# Reading a minibinder's interface with a SnoaL-like protein

The target is a SnoaL-like protein from Flavobacteriaceae, possibly a single domain of it: MKTNLQDLGKAYLSYLELNETQKIIDLFTEDGIVNSPIYGIMPASEFFNTLSTDTSNSKLKLLGIFVDPNATRIVLYFNYEWTLANQDKVKFDVVDVMTFDAENKIVSLHIIYDTVKSKGAVDKLKQQS

The starting design is a minibinder of 93 residues: MSLRERIRASGGNLSPEDEEEAVYQVEAQMRFAKATSPTPEEALDSLEENSREFFSGLSDDQIFEFMEAAFERSSNPYYREVYEVFLARRRRQ

A model of the two together, with the target as the first chain:
Amino acid sequence: MKTNLQDLGKAYLSYLELNETQKIIDLFTEDGIVNSPIYGIMPASEFFNTLSTDTSNSKLKLLGIFVDPNATRIVLYFNYEWTLANQDKVKFDVVDVMTFDAENKIVSLHIIYDTVKSKGAVDKLKQQS
Amino acid sequence: MSLRERIRASGGNLSPEDEEEAVYQVEAQMRFAKATSPTPEEALDSLEENSREFFSGLSDDQIFEFMEAAFERSSNPYYREVYEVFLARRRRQ
């Protein structure tokens, strides 16, 4: 039976928009890893807990999902309006490369976006704390 | 402050606590390299590149010390293969 990785990607985006942090973490393997342009490379649980702390709202618009025919991975392409804990908002397009193991758990999430807008907003948030 | 900010503030002269956090960071980067690289040599390339980016401002010698510490304390057989590539490269220099 063919695995539908697109549904897993859509579930991830839904959980991200709804701030269902533990449901996101449960999609990953125990050793799952995230590479974030702002936060760097860290375990998935640490990353999503940090993101939840820094975020007051997430609004997403899915633009596309692409399945790699030669690997167990997908690419999510979406617009993200990120409202930080201090209520500042930034909006940018995101590419997520999501790699799965044989049990359809996420082993790696590589988050790619232009940090011109978000870097300054996060730096400001951290200075206020 | 983040570890990166503390590295910059210290001018690369890290406390023992910051050195431990640096090794922990390398361990996370080892997992990313394993997940995204098809061979141990490519995994090491990924690890070195991401470590130089994260630890911008530290010397290669300092970064390689953190990498060596992370390799030595790992029990994962895959990282032993990566470590052998690391050691072989260092012997050629």
């Amino acid at each position: 039976m063919k695995t539908n990785l697109q549904d897993l990607g859509k579930a991830y985006l839904s959980y991200l928009e709804l701030n269902e942090t533990q449901k996101i973490i449960d999609l990953f393997t125990e050793d799952g890893i995230v590479n974030s342009p702002i936060y760097g490379i860290m375990p998935a649980s640490e990353f999503f807990n940090t993101l939840s702390t820094d975020t007051s709202n997430s609004k997403l618009k899915l633009l596309g999902i692409f399945v790699d025919p030669n690997a167990t991975r997908i690419v999510l392409y979406f617009n993200y309006e990120w409202t930080l804990a201090n209520q500042d908002k930034v909006k940018f397009d995101v590419v997520d490369v999501m790699t799965f193991d044989a049990e359809n758990k996420i082993v790696s999430l590589h988050i790619i976006y232009d940090t011109v807008k978000s870097k300054g907003a996060v730096d400001k948030l951290k200075q206020q704390s | 402050m983040s570890l990166r900010e503390r590295i910059r503030a210290s001018g690369g002269n890290l406390s023992p606590e910051d050195e431990e956090e640096a090794v922990y960071q390398v361990e996370a980067q080892m997992r990313f390299a394993k997940a995204t690289s098809p061979t141990p040599e490519e995994a090491l390339d990924s690890l070195e590149e991401n470590s130089r980016e994260f630890f911008s401002g530290l010397s290669d010698d300092q970064i390689f010390e953190f990498m060596e510490a992370a390799f030595e304390r790992s029990s994962n057989p895959y990282y032993r293969e990566v470590y052998e590539v690391f050691l072989a490269r260092r012997r050629r220099q």

The site includes the target's strand residues I33, N35, I41, M42, P43 and H110, with D31 in a neighbouring loop. The binder meets it mainly through helix 2. All structures and outcomes here are computed predictions about the interface, not measurements. Each round applies swaps to the binder and compares the result with the baseline, the best design so far.

## Around the target's I41

Q: Binder R4 grazes target G40, and binder Q29 rests on target I41. Would you expect R4H with Q29E to help engagement?

A: No, predicted engagement seems unaffected, and the baseline stays. H4 has no lasting contact, while E29 still rests on I41, probably because glutamate keeps glutamine's shape.

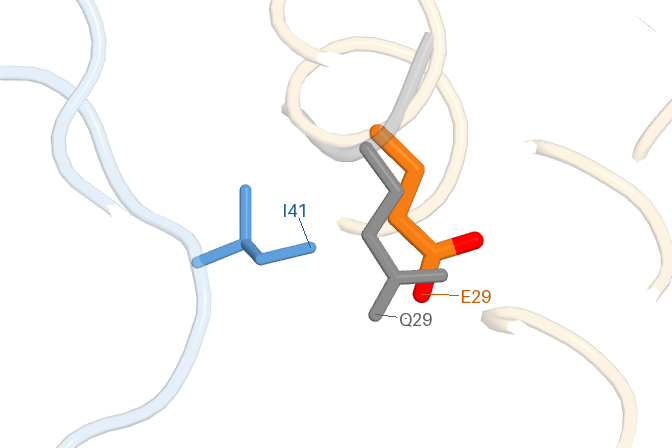
Q29E near target I41, with the old side chain gray, the new one orange and the target's residues blue. These views use one predicted model apiece and draw its polar contacts as dashes; a bond that most other predictions lack is treated as absent in the text.

Q: Binder Q25 hydrogen-bonds to the backbone of target I41, and binder N50 lies against the same residue. Do Q25R and N50F improve complementarity?

A: No, predicted binding worsens, and the pair is dropped. The variant cannot be placed reliably on the target. A disrupted hydrogen bond or crowding by phenylalanine could be responsible.

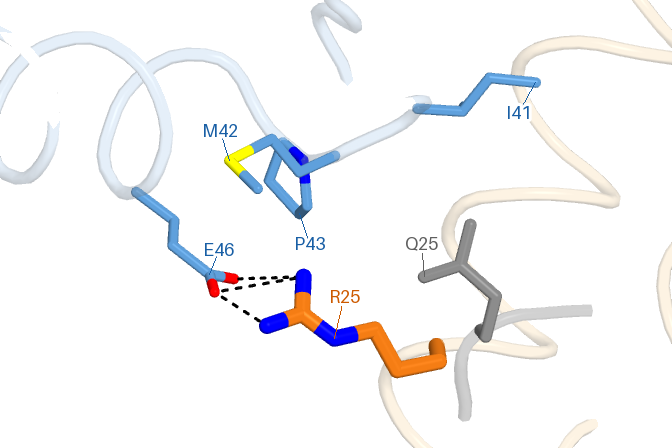
Q25R with target I41, M42, P43 and E46.

## Helix 2 across the strands

Q: Binder F32 sits among target I33, N35, I41 and H110, while binder A35 brushes target T99, V107 and S108. Do F32Y and A35R strengthen binding?

A: No, modelled binding gets weaker, so neither is kept. The pose is uncertain, but either the added hydroxyl or the long, charged arginine may be hard to accommodate.

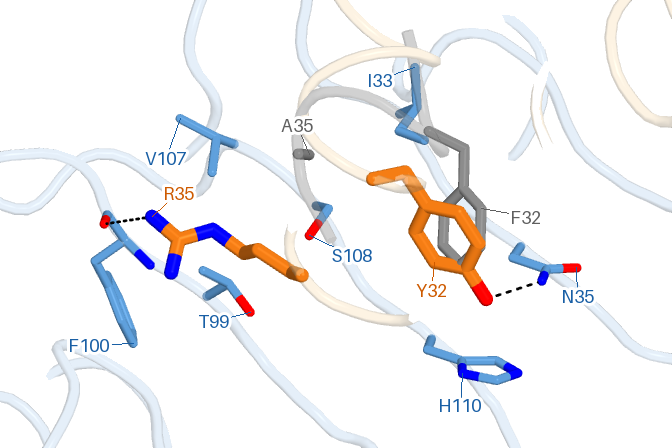
F32Y and A35R with target residues including I33, N35, V107, S108 and H110.

Q: Is binding lower or higher after F32L alone, which changes the residue touching target I33, N35, I41 and H110?

A: Lower, by prediction, and F32 stays. No dependable pose emerges. Leucine is hydrophobic too, so the loss suggests that this patch needs the breadth of a flat ring.

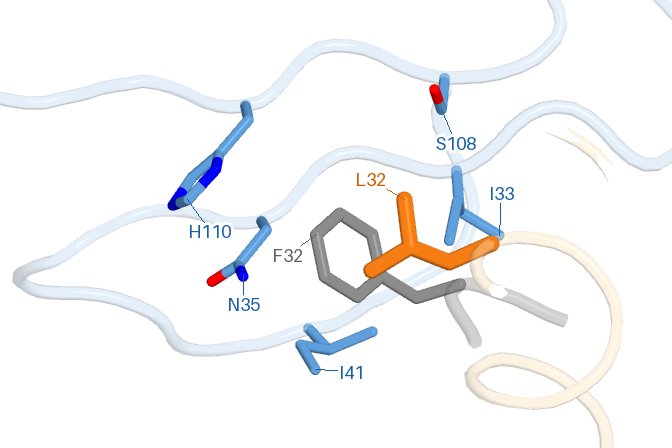
F32L with target I33, N35, I41, S108 and H110.

Q: Binder A28 only just reaches target I33, I41, M42 and P43. Is complex formation favoured or disfavoured by A28Y?

A: Favoured in the prediction, and this becomes the baseline. Y28 settles against P43. Aromatic rings stack well on proline, and tyrosine probably fills space that alanine leaves empty.

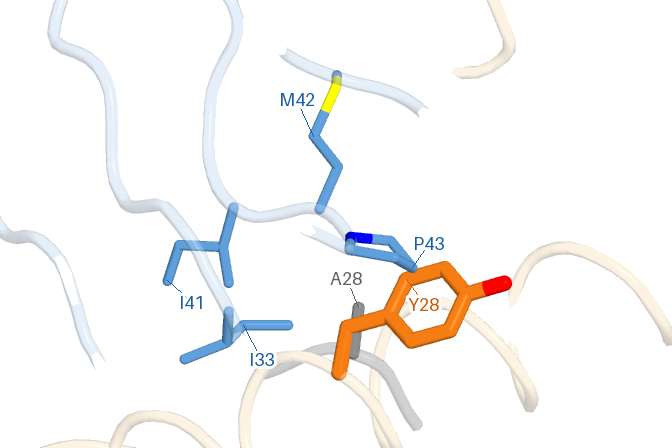
A28Y with target I33, I41, M42 and P43.

Q: Binder F32 covers target I33, N35, I41 and H110, and binder N50 touches I41. Do F32N and N50F impair binding?

A: Yes, predicted binding is severely impaired, and both are discarded. The binder's position becomes uncertain. A small amide is probably a poor cover for two isoleucines, though N50F may share the blame.

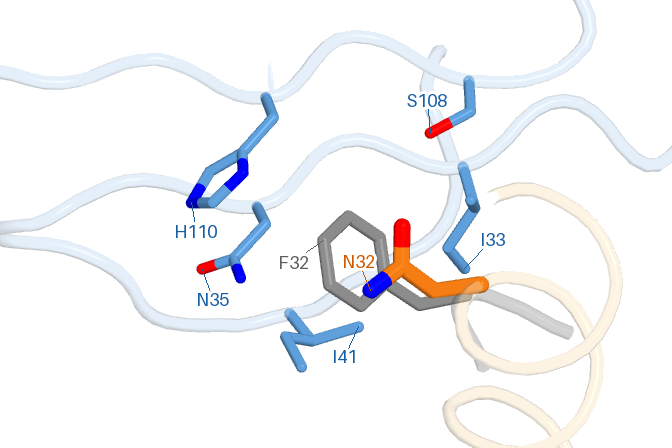
F32N, laid onto the earlier design's pose, with target I33, N35, I41, S108 and H110.

Q: Binder Y24 has no persistent contact with the target. Would you expect Y24K to help engagement?

A: No, computed engagement is about the same, and the baseline is unchanged. K24 also stays clear of the target, which may explain the tolerance. Binder Q29 loses its contact with target I41 at no evident cost.

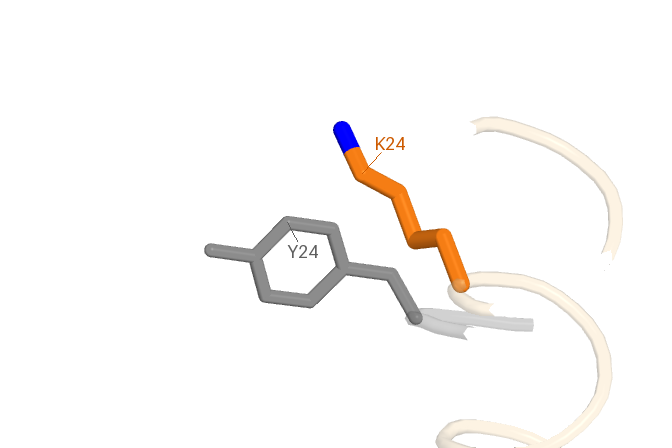
Y24K, with no target residue close enough to be drawn.

## Facing the target's D31 and I33

Q: Binder R31 now leans on target I33, and binder F32 spans target I33, N35, I41 and H110. Do R31E and F32A improve complementarity?

A: No, predicted binding worsens sharply, and the pair is rejected. With no trustworthy pose, two explanations remain open: alanine removes the ring, and glutamate brings negative charge near target D31.

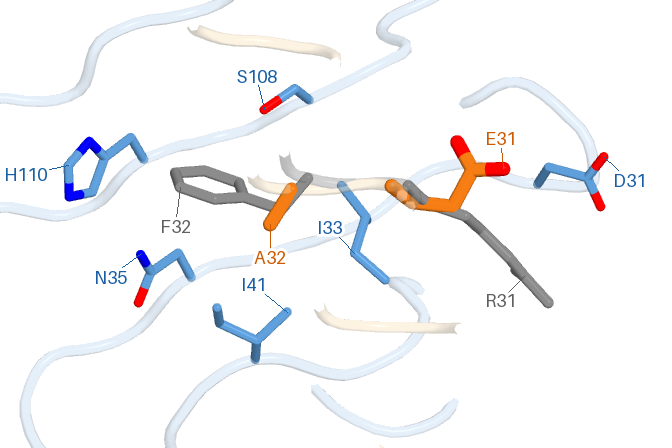
F32A and R31E, laid onto the earlier design's pose, with target residues including D31, I33, I41 and H110.

Q: Does R31Y alone, replacing the arginine that leans on target I33, strengthen binding?

A: No, modelled binding gets much weaker, so R31 stays. The model cannot settle on a placement. A broad, rigid ring may not fit where a flexible chain does.

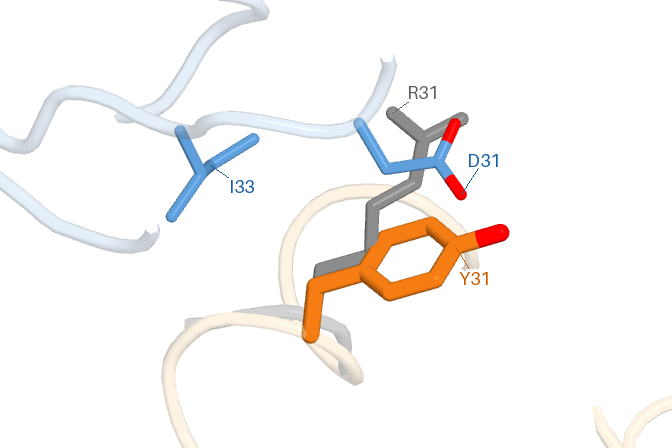
R31Y, laid onto the earlier design's pose, with target D31 and I33.

Q: Binder R31 and F32 both touch target I33, with F32 also reaching N35, I41 and H110. Is binding lower or higher after R31E with F32Y?

A: Far lower in the prediction, and neither carries forward. The pose is again unreliable. Keeping a ring at 32 is not enough here: repulsion from target D31, a poorly placed hydroxyl, or both may be at work.

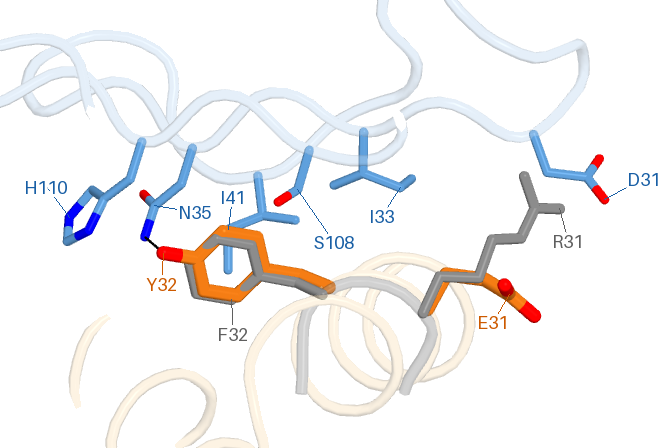
F32Y and R31E with target residues including D31, I33, N35 and H110.

Q: Binder Y24 and Y79 make no regular target contact, while binder F32 lies on target I33, N35, I41 and H110. Is complex formation favoured or disfavoured by Y24K, F32W and Y79F?

A: Favoured, as modelled, and all three enter the baseline. W32 keeps the old partners and adds target S108 and L109. Binder Y28 gains a hydrogen bond to target E46, and binder R31 lies against target D31 and hydrogen-bonds to its backbone. Binder Q29 and N50 loosen from I41. Since K24 and F79 stay off the target, the larger ring is the likeliest cause, although it is not tested alone.

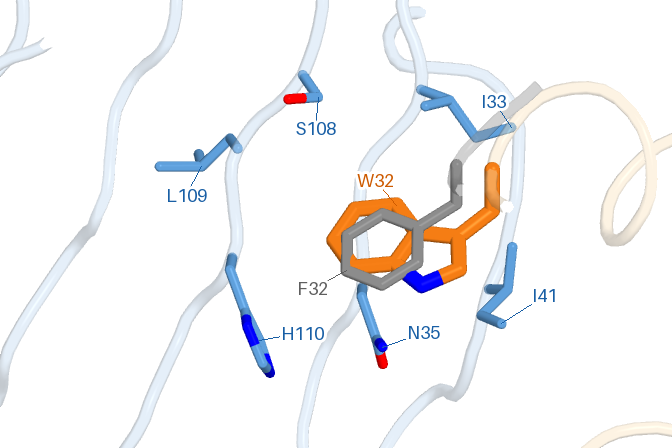
F32W with target I33, N35, I41, S108, L109 and H110.

Q: Binder R31 hydrogen-bonds to the backbone of target D31 and touches D31, I33 and P43. Binder N76, in a loop, has no stable contact. Do R31L and N76T impair binding?

A: No, predicted binding improves, and both join the baseline. L31 gives up the hydrogen bond and P43 but stays against D31 and I33, while T76 remains off the target. Compact, nonpolar leucine may suit I33 better, though N76T could contribute indirectly.

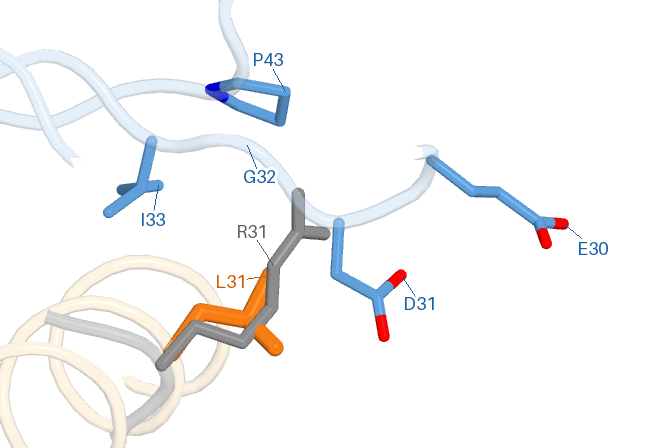
R31L with target E30, D31, G32, I33 and P43.

## Helix 2 and its neighbours

Q: Binder E5 has no consistent contact, binder Q25 skims target I41, and binder W32 covers target I33, N35, I41, L109 and H110. Would you expect E5Y, Q25Y and W32T to help engagement?

A: No, they should greatly hinder it, according to the prediction, and all are dropped. No clear pose results. Losing the large ring is a plausible cause, given round 4, but either tyrosine may add to the damage.

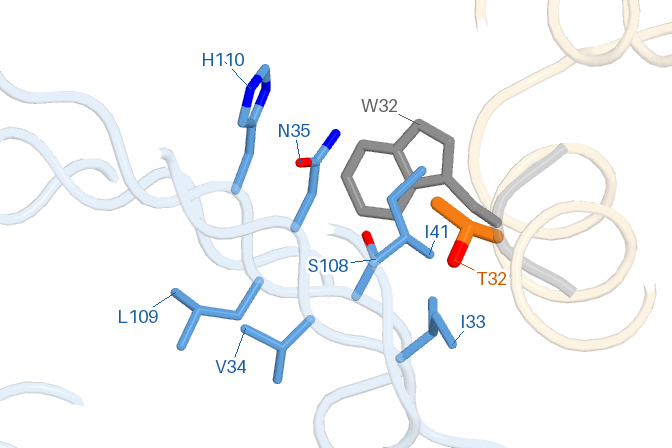
W32T, laid onto the earlier design's pose, with target residues including I33, N35, I41, L109 and H110.

Q: Binder R4 now lacks a steady partner, and binder Q29 only grazes target I41. Do R4E and Q29M improve complementarity?

A: Yes, computed binding improves, giving a new baseline. E4 has no steady partner either, and M29 still only grazes I41, so their own contacts do not explain the gain. Elsewhere, binder E5 forms a salt bridge with target K119, and binder Q25 regains its hydrogen bond to the I41 backbone. A small shift in seating may be responsible.

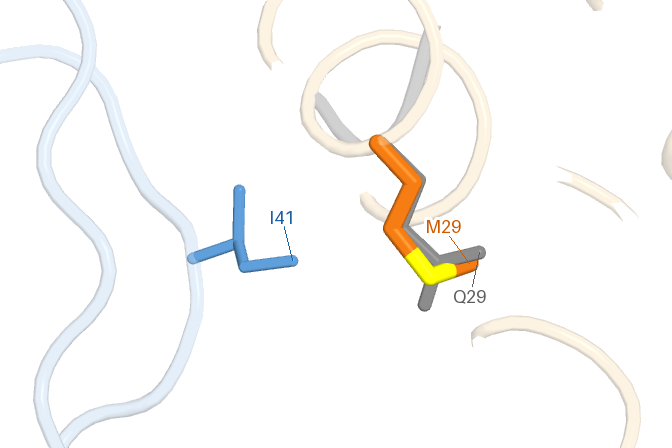
Q29M near target I41.

Q: Binder L31 rests on target D31 and I33, and binder N50 brushes target I41. Do L31F and N50T strengthen binding?

A: No, predicted binding gets weaker, and the baseline holds. T50 lies more firmly on I41, but F31 keeps only D31, and binder W32 loses target L109. Together with R31Y, this suggests that a ring fits poorly at 31, although N50T is not separately tested.

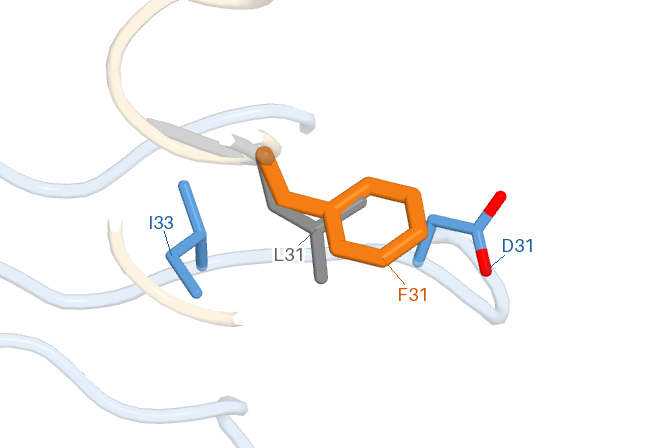
L31F with target D31 and I33.

Q: Binder Y28 lies across target I41, M42, P43 and E46 and hydrogen-bonds to E46. Binder N50 brushes I41. Is binding lower or higher after Y28D with N50D?

A: Much lower, as computed, and both are rejected. D28 keeps M42 and P43 but loses I41 and the hydrogen bond, and its negative charge sits close to E46. D50 still only brushes I41, and the salt bridge from binder E5 to target K119 disappears. Repulsion and lost packing at 28 are the likely main causes.

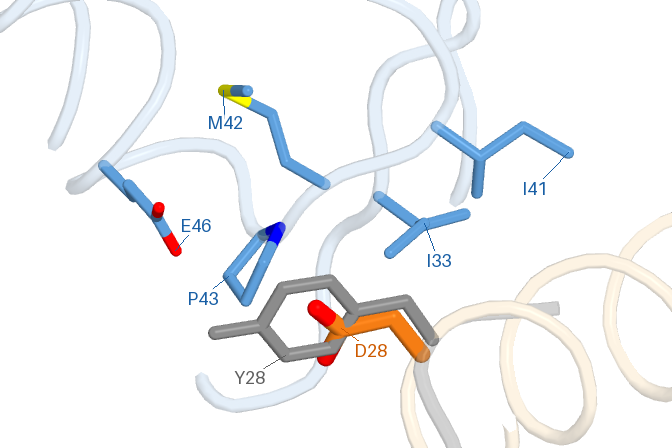
Y28D with target I33, I41, M42, P43 and E46.

## The interface as a whole

The best design comes from round 14 and carries R4E, Y24K, A28Y, Q29M, R31L, F32W, N76T and Y79F. Its interface is modelled with confidence, and its predicted binding is far better than the starting design's.

Its sequence is: MSLEERIRASGGNLSPEDEEEAVKQVEYMMLWAKATSPTPEEALDSLEENSREFFSGLSDDQIFEFMEAAFERSSTPYFREVYEVFLARRRRQ

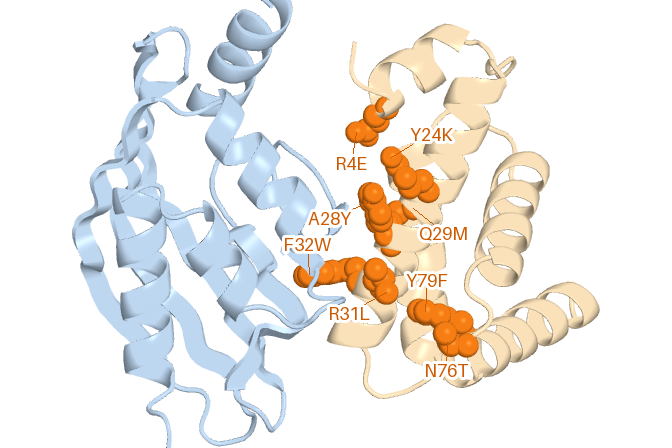
The final complex, with the target pale blue, the binder pale orange and the side chains that differ from the start as orange spheres.

The predictions favour an interface carried by binder positions 28, 31 and 32. At 32 they favour a large aromatic ring, with tryptophan covering target I33, N35, I41, S108, L109 and H110. At 28 they favour tyrosine, lying over target I41, M42 and P43 and hydrogen-bonding to E46. At 31, leucine appears well suited to target D31 and I33. Binder Q25 adds a hydrogen bond to the I41 backbone, and binder E5 pairs with target K119, though it also sits near the like-charged D123.

The predictions argue against smaller side chains at 32, rings at 31, and acidic residues facing target D31 or E46. Variants with tyrosine at 32, or with any swap at 25 or 50, also fare worse, but these changes always come with others, so that evidence is less direct.